Engineer: The target is an HTH marR-type domain-containing protein.

Target sequence: MLVKQQAVRPAGLTVAQYAALLVLNDHPGVSAAELARRCRVTPQTMTTILRNLEAADLIVRVPHEVHRNVLETRLTEAGRAAFEVADERASAVERRLADEFSAEERETLRALLARCSKVLTEQA

Starting nanobody, numbered sequentially along the chain: QVQLQESGGGLVQPGSSLRLSCAASGFNFEHSRMAWVRQAPGKGPEWVSSINSSGSDTWYATSVKGRFSISRDNPSKTLYLQMNSLRPEDSAVYYCARESSFGLLFEYLYRGQGTQVTVSS

Predicted complex (target, then binder):
Amino acid sequence: MLVKQQAVRPAGLTVAQYAALLVLNDHPGVSAAELARRCRVTPQTMTTILRNLEAADLIVRVPHEVHRNVLETRLTEAGRAAFEVADERASAVERRLADEFSAEERETLRALLARCSKVLTEQA
Amino acid sequence: QVQLQESGGGLVQPGSSLRLSCAASGFNFEHSRMAWVRQAPGKGPEWVSSINSSGSDTWYATSVKGRFSISRDNPSKTLYLQMNSLRPEDSAVYYCARESSFGLLFEYLYRGQGTQVTVSS
Repeated sequence: MLVKQQAVRPAGLTVAQYAALLVLNDHPGVSAAELARRCRVTPQTMTTILRNLEAADLIVRVPHEVHRNVLETRLTEAGRAAFEVADERASAVERRLADEFSAEERETLRALLARCSKVLTEQA
Repeated sequence: QVQLQESGGGLVQPGSSLRLSCAASGFNFEHSRMAWVRQAPGKGPEWVSSINSSGSDTWYATSVKGRFSISRDNPSKTLYLQMNSLRPEDSAVYYCARESSFGLLFEYLYRGQGTQVTVSS
């Protein structure tokens, strides 16, 4: 949410871009369809994310060696570097919160922040 | 398919040591941040320790700092937790987890089934 956006912004990434890079870090070569599913976005939204990441030279799209009509997505060296910076900053925030708050307190906070996000989105 | 399998738990006396292991497969372990999380009866999950992909940086909850040591062996895709000077309050199921910042806070992308650690006099 807001804190996570502040953690990844210095690396030049939106939260959506960070999420896509995280999945690609863990599962190199997944298709755009699988990536959309794991990131919980529509295929159209994922297409936009991937175009922006490719334009920034953070990913490459290559034909699948077995199913040549399917594109595999992989991190470039620059994509890995940007991901590592954002991932460390986001993880450090989560570790501090995990040490400060009980599990029950963190669940309450998560639910309240989700409600805030919903209210703020509806004002637009 | 992601699999995380914890082992090494047991029933021990206060002051004892245990070493937990976690075998990982199905994801890019050597490029992933990993964590140990524990859950005591009647409580929610509690973060214990984290380690970066290379093992060069480690982090600990205040409650275990100085007593626990996290490590990893990337060639064998294994995560470890050395637990020294165990106390009754360390009794819990210990889970190996892929530390994740995806989605909302306080979620781990993957975790195993856990290994029981019981410390009683």

Analyst: All structures and binding effects here are computed predictions, untested by experiment.

Engineer: The first candidate combines S50W in CDR2 with E99D and S101R in CDR3. Binder S50 and E99 graze target R95, while S101 hydrogen-bonds to target K4 and S91 and rests against Y18 and A90. Would it bind better or worse than the start?

Analyst: Far worse, by prediction, with no reliable pose. Arginine may crowd the site around 101, but the substitutions cannot be separated.

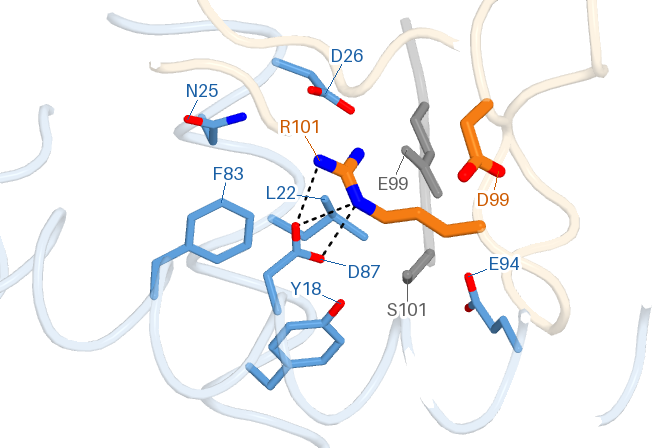
S101R and E99D near target Y18, D87 and E94, with old side chains gray, new ones orange and target residues blue. Only one of the repeated predictions is pictured each time, with dashes for its possible hydrogen bonds; the description keeps to bonds found in a majority of the models.

Engineer: Next, S101R comes with S50Q and CDR1's H31D, where the histidine's backbone hydrogen-bonds to target N25. The binding consequence?

Analyst: Decline, and a large predicted one, again without a dependable pose. The shared S101R is a suspect, though never isolated.

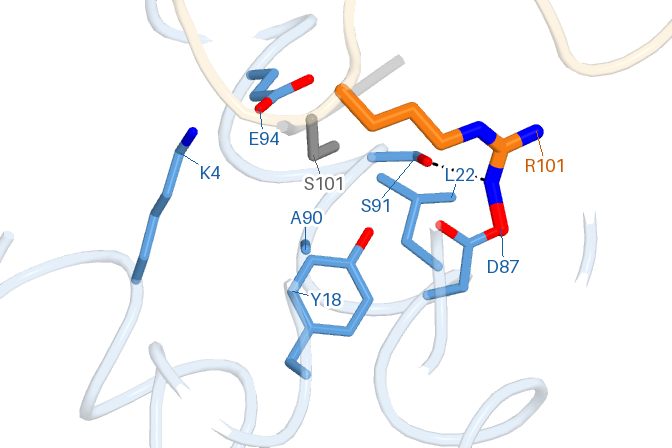
S101R near target K4, Y18, A90 and S91.

Engineer: Say we introduce S32A in CDR1, plus F102L and G103F in CDR3. S32 hydrogen-bonds to target D26, F102 contacts target A19 and C39, and G103's backbone bonds to target K4. Gain, loss or no real change?

Analyst: A predicted gain, making this the running best. L102 nestles against target Y18, A19 and L22, while binder A32 and F103 make little contact. Leucine may fit that hydrophobic helix face better, though all three changed together.

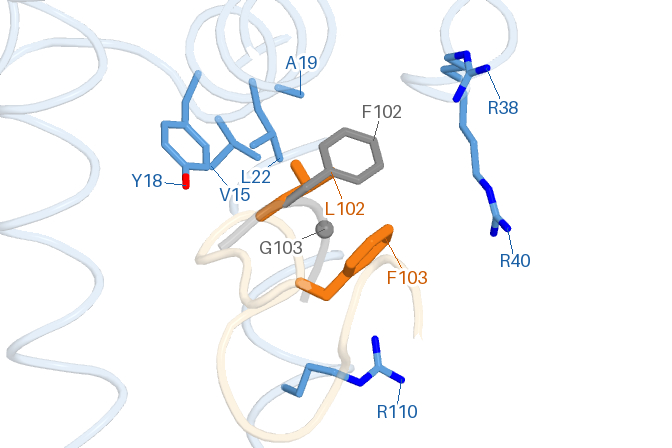
F102L and G103F near target Y18, A19 and L22.

Engineer: Take H31W with CDR3's S101T and L104R. H31 bonds to target N25, S101 contacts target Y18, A90 and S91, and L104 grazes target E94. Is this a stronger binder?

Analyst: No, it is predicted to be much weaker. No convincing complex emerges, so contacts cannot identify the cause.

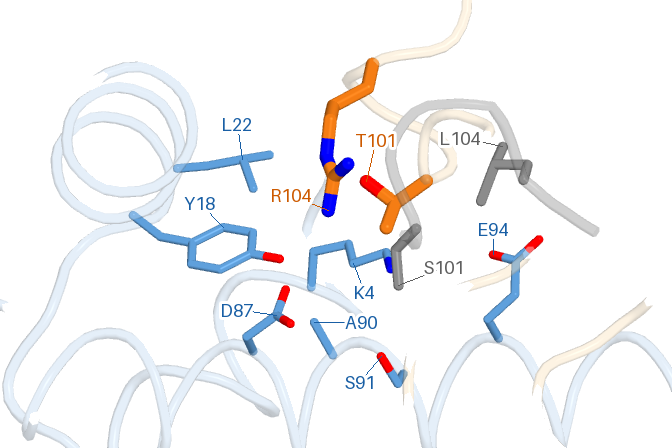
S101T and L104R near target K4, Y18 and E94.

Engineer: Now W59D in CDR2, with L104R and L105Y. W59 lies against target R95, and L105 against target L109 and R110. Better or worse than the running best?

Analyst: Far worse in the prediction, with no trustworthy pose. L104R recurs, so a charge there may be unwelcome, but either companion could contribute.

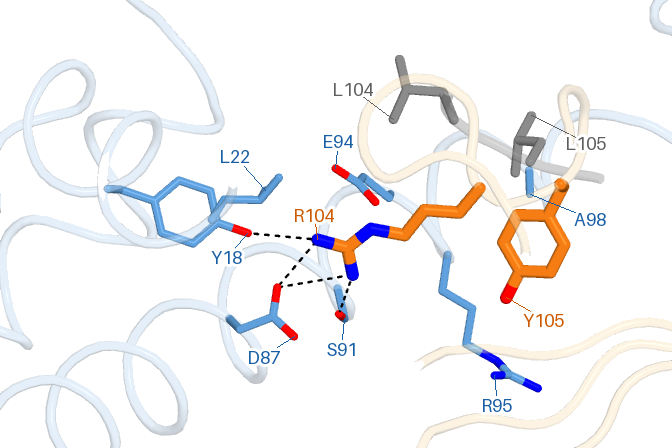
L105Y and L104R near target E94, R95 and A98.

Engineer: R98N alone replaces a CDR3 arginine that forms a salt bridge with target D26. A verdict on the effect?

Analyst: Decline, predicted to be steep, leaving the binder without a reliable placement. Asparagine is shorter and neutral, which suggests the salt bridge is an anchor.

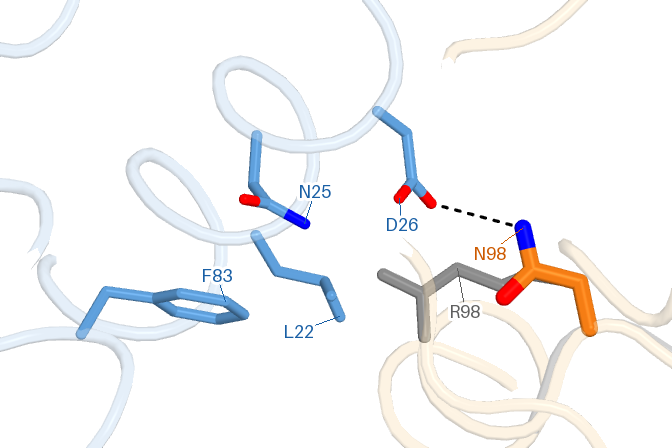
R98N near target L22, N25 and D26.

Engineer: Suppose we make H31Y, L102F and L104F. H31 bonds to target N25, L102 meets target Y18, A19 and L22, and L104 brushes target E94. Gain, loss or no change?

Analyst: A predicted loss. Y31 keeps the bond and reaches target R80, and F104 meets target K4, but F102 retains only target Y18. Framework P45 and W47 also lose contacts with target R106 and A98, respectively. Poorer packing at 102 plausibly contributes.

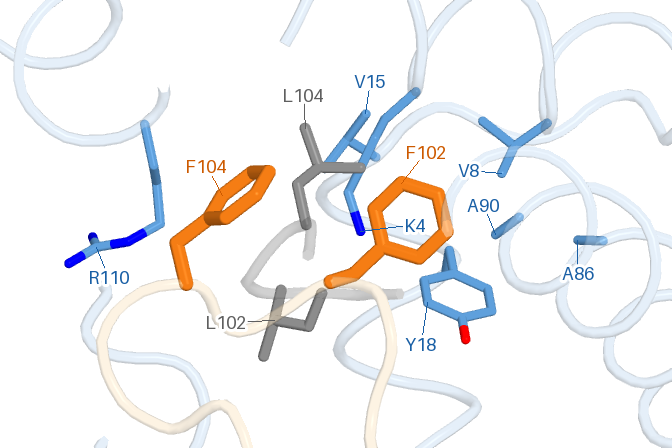
L102F and L104F near target K4, V15 and Y18.

Engineer: S101G removes the side chain from a residue touching target Y18 and A90 and hydrogen-bonding to the backbone of target S91. Is it stronger?

Analyst: Yes, it is predicted to be stronger and becomes the running best. G101's backbone hydrogen-bonds to target Y18, although binder R33 loses contact with target S91 and binder Y110 loses its bond to target R38. Glycine's flexibility may let the loop settle more comfortably.

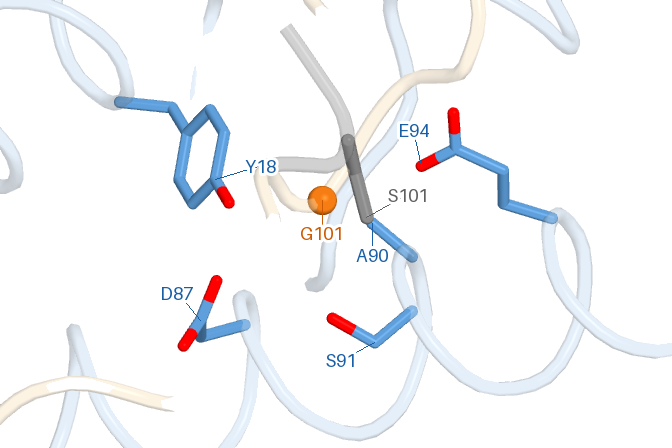
S101G near target Y18, A90 and S91.

Engineer: Next door, S100 only skims target Y18, D87, S91 and E94. Would S100V bind better or worse?

Analyst: Neither; predicted binding is about the same, so serine stays. Valine meets target L22, while binder R33 and W59 gain contacts with target S91 and E88, respectively. Why these bring no benefit is unclear.

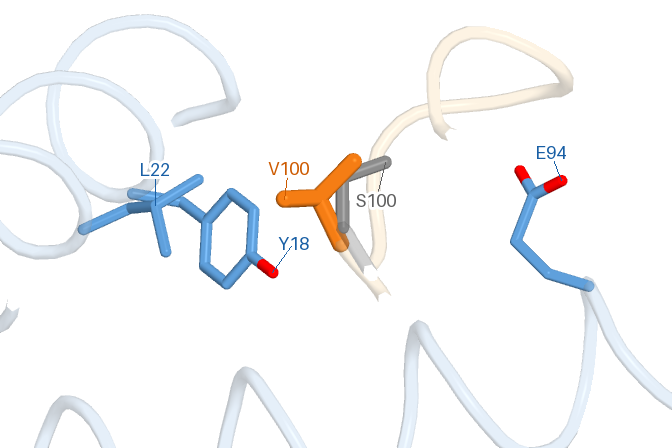
S100V near target Y18, L22 and E94.

Engineer: R98Y with S100R changes both that serine and the salt-bridge partner of target D26. In a word?

Analyst: Decline, a large one by prediction, with no credible pose. As with R98N, losing the charge pair could explain it, and arginine at 100 does not rescue it.

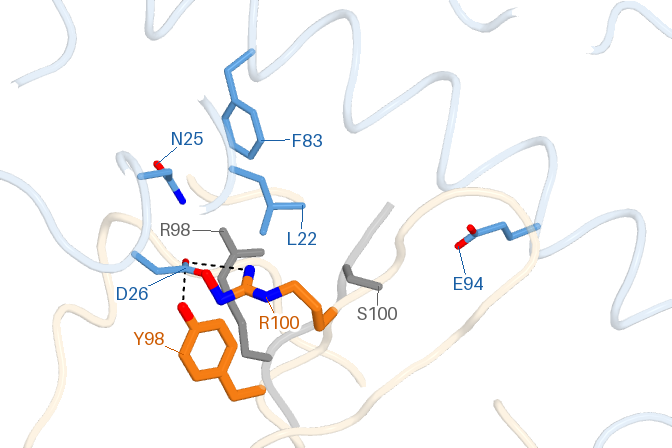
S100R and R98Y near target L22, D26 and E94.

Engineer: Say we put in G101P, where glycine's backbone bonds to target Y18. Gain, loss or no real change?

Analyst: No real change is predicted, so glycine stays. Proline makes a backbone hydrogen bond to target K4 and sits against A90, S91 and E94, while binder E99 loses a salt bridge to target R95. These effects may cancel.

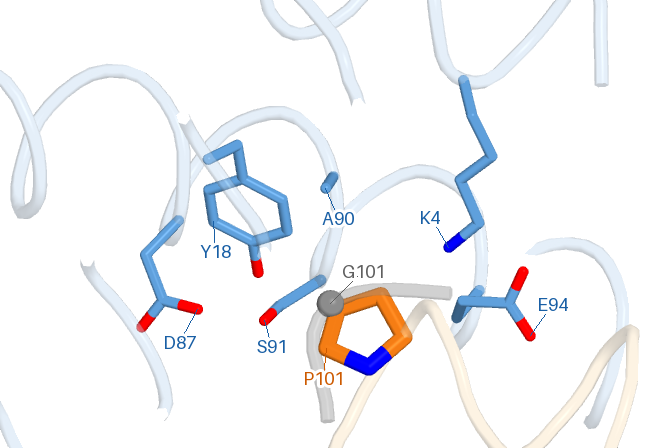
G101P near target K4, A90, S91 and E94.

Engineer: Consider CDR1's N28K with W59S and L104W. N28 hydrogen-bonds to the backbones of target N25 and D26, W59 leans on target R95, and L104 grazes target E94. Is it stronger?

Analyst: No, it is modeled as equivalent and isn't kept. K28 loses the bond to target N25, keeps D26 and adds P28. S59 hydrogen-bonds to target R95, and W104 contacts target K4 and L97. Binder E107 pairs with target R110, but binder D57 nears the like-charged target E88, perhaps offsetting the gains.

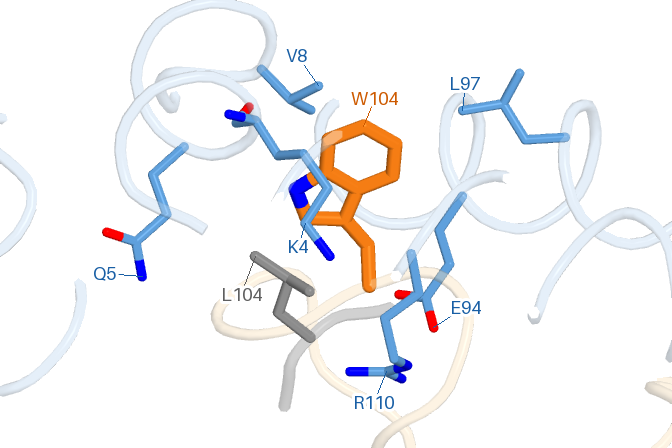
L104W near target K4, E94 and L97.

Engineer: What about W59Y with CDR3's F106G? W59 rests on target R95, and F106 now hardly reaches target E94. Better or worse?

Analyst: Better, by prediction, and both are carried forward. Y59 still lies against target R95 and adds a hydrogen bond to E88. G106 makes little contact, but binder L105 gains packing with target R106, and binder E107 a salt bridge with target R110. Tyrosine's hydroxyl, a more flexible loop or both could be responsible.

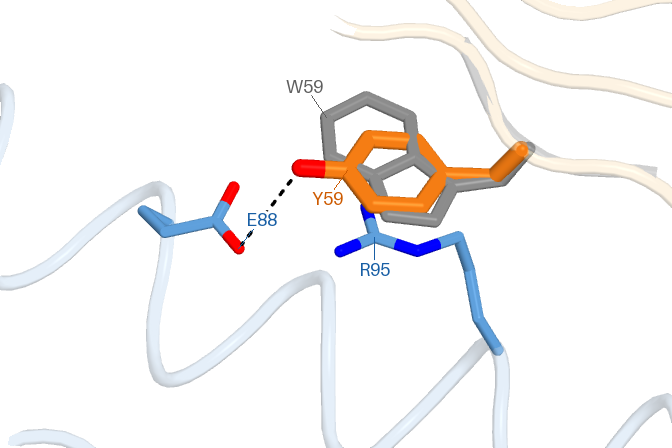
W59Y near target E88 and R95.

Engineer: Now F27Y and N28Q in CDR1, with G101L. F27 brushes target D26 and H27, N28 bonds to target N25 and D26, and G101 to target Y18. One word?

Analyst: Decline, as modeled. Y27 and Q28 contact target D26, but the N25 bond goes. L101 meets target K4, Y18 and A90, while binder L102 loses target Y18 and A19, and binder L105 its bond to target E94. The added leucine may displace its neighbor, though it isn't tested alone.

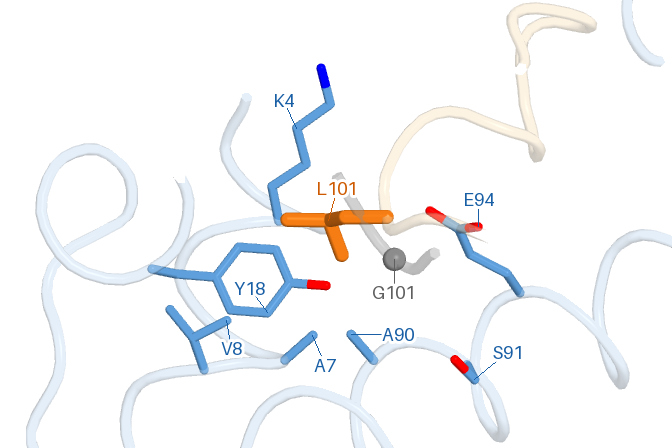
G101L near target K4, Y18 and A90.

Engineer: Suppose we make Y59E and L105W. Y59 engages target E88 and R95. L105 lies against target R106, L109 and R110, with backbone bonds to E94 and R110. Gain, loss or no change?

Analyst: A predicted loss. E59 forms a salt bridge with target R95 but lacks the E88 bond. W105 adds target L97 but loses the R110 bond. Binder R33 also loses its salt bridge to target D87. Glutamate may suit this partly acidic patch poorly, or tryptophan's bulk may shift the loop.

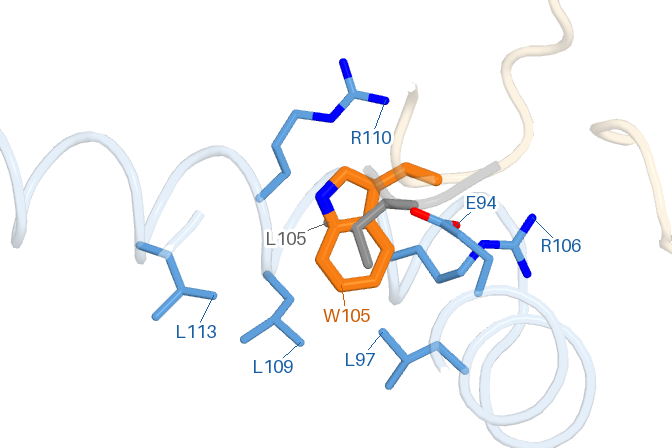
L105W near target L97, R106, L109 and R110.

Engineer: Which design comes out best overall?

Analyst: The one carrying S32A, W59Y, S101G, F102L, G103F and F106G. It is predicted to bind far better than the start, with moderate confidence in its interface.

Final sequence: QVQLQESGGGLVQPGSSLRLSCAASGFNFEHARMAWVRQAPGKGPEWVSSINSSGSDTYYATSVKGRFSISRDNPSKTLYLQMNSLRPEDSAVYYCARESGLFLLGEYLYRGQGTQVTVSS

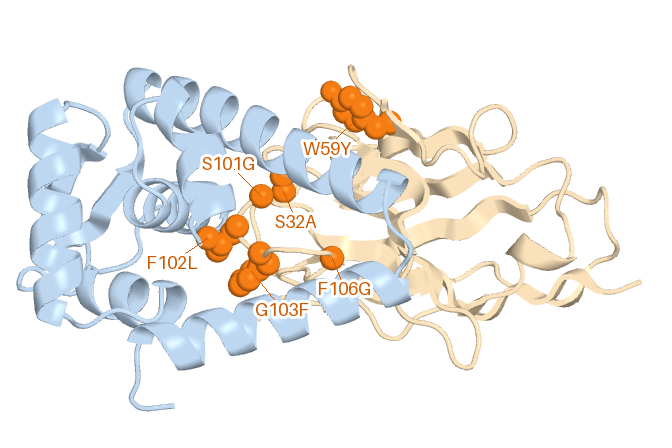
The final complex, with the target pale blue, the binder pale orange and side chains that differ from the start as orange spheres.

Engineer: What does this target want from a binder?

Analyst: The predictions favor arginine at 98, opposite target D26, and glycine at 101, with proline about as good. Single substitutions support those choices. Combined ones suggest leucine at 102 for target Y18, A19 and L22, and tyrosine at 59 for target E88 and R95, alongside glycine at 106.

Around them, the modeled interface pairs charges: binder R33 with target D87 and E88, binder E99 with target R95, and binder E107 with target R110. Binder N28 hydrogen-bonds to target N25 and D26, binder L105 supplies hydrophobic packing near target L109, and framework W47 and T62 engage target D99.

The predictions disfavor replacing R98 and, less certainly, placing arginine at 101 or 104, an acid at 59, or phenylalanine at 102. Extra contacts alone do not reliably improve predicted binding, especially when existing ones are lost.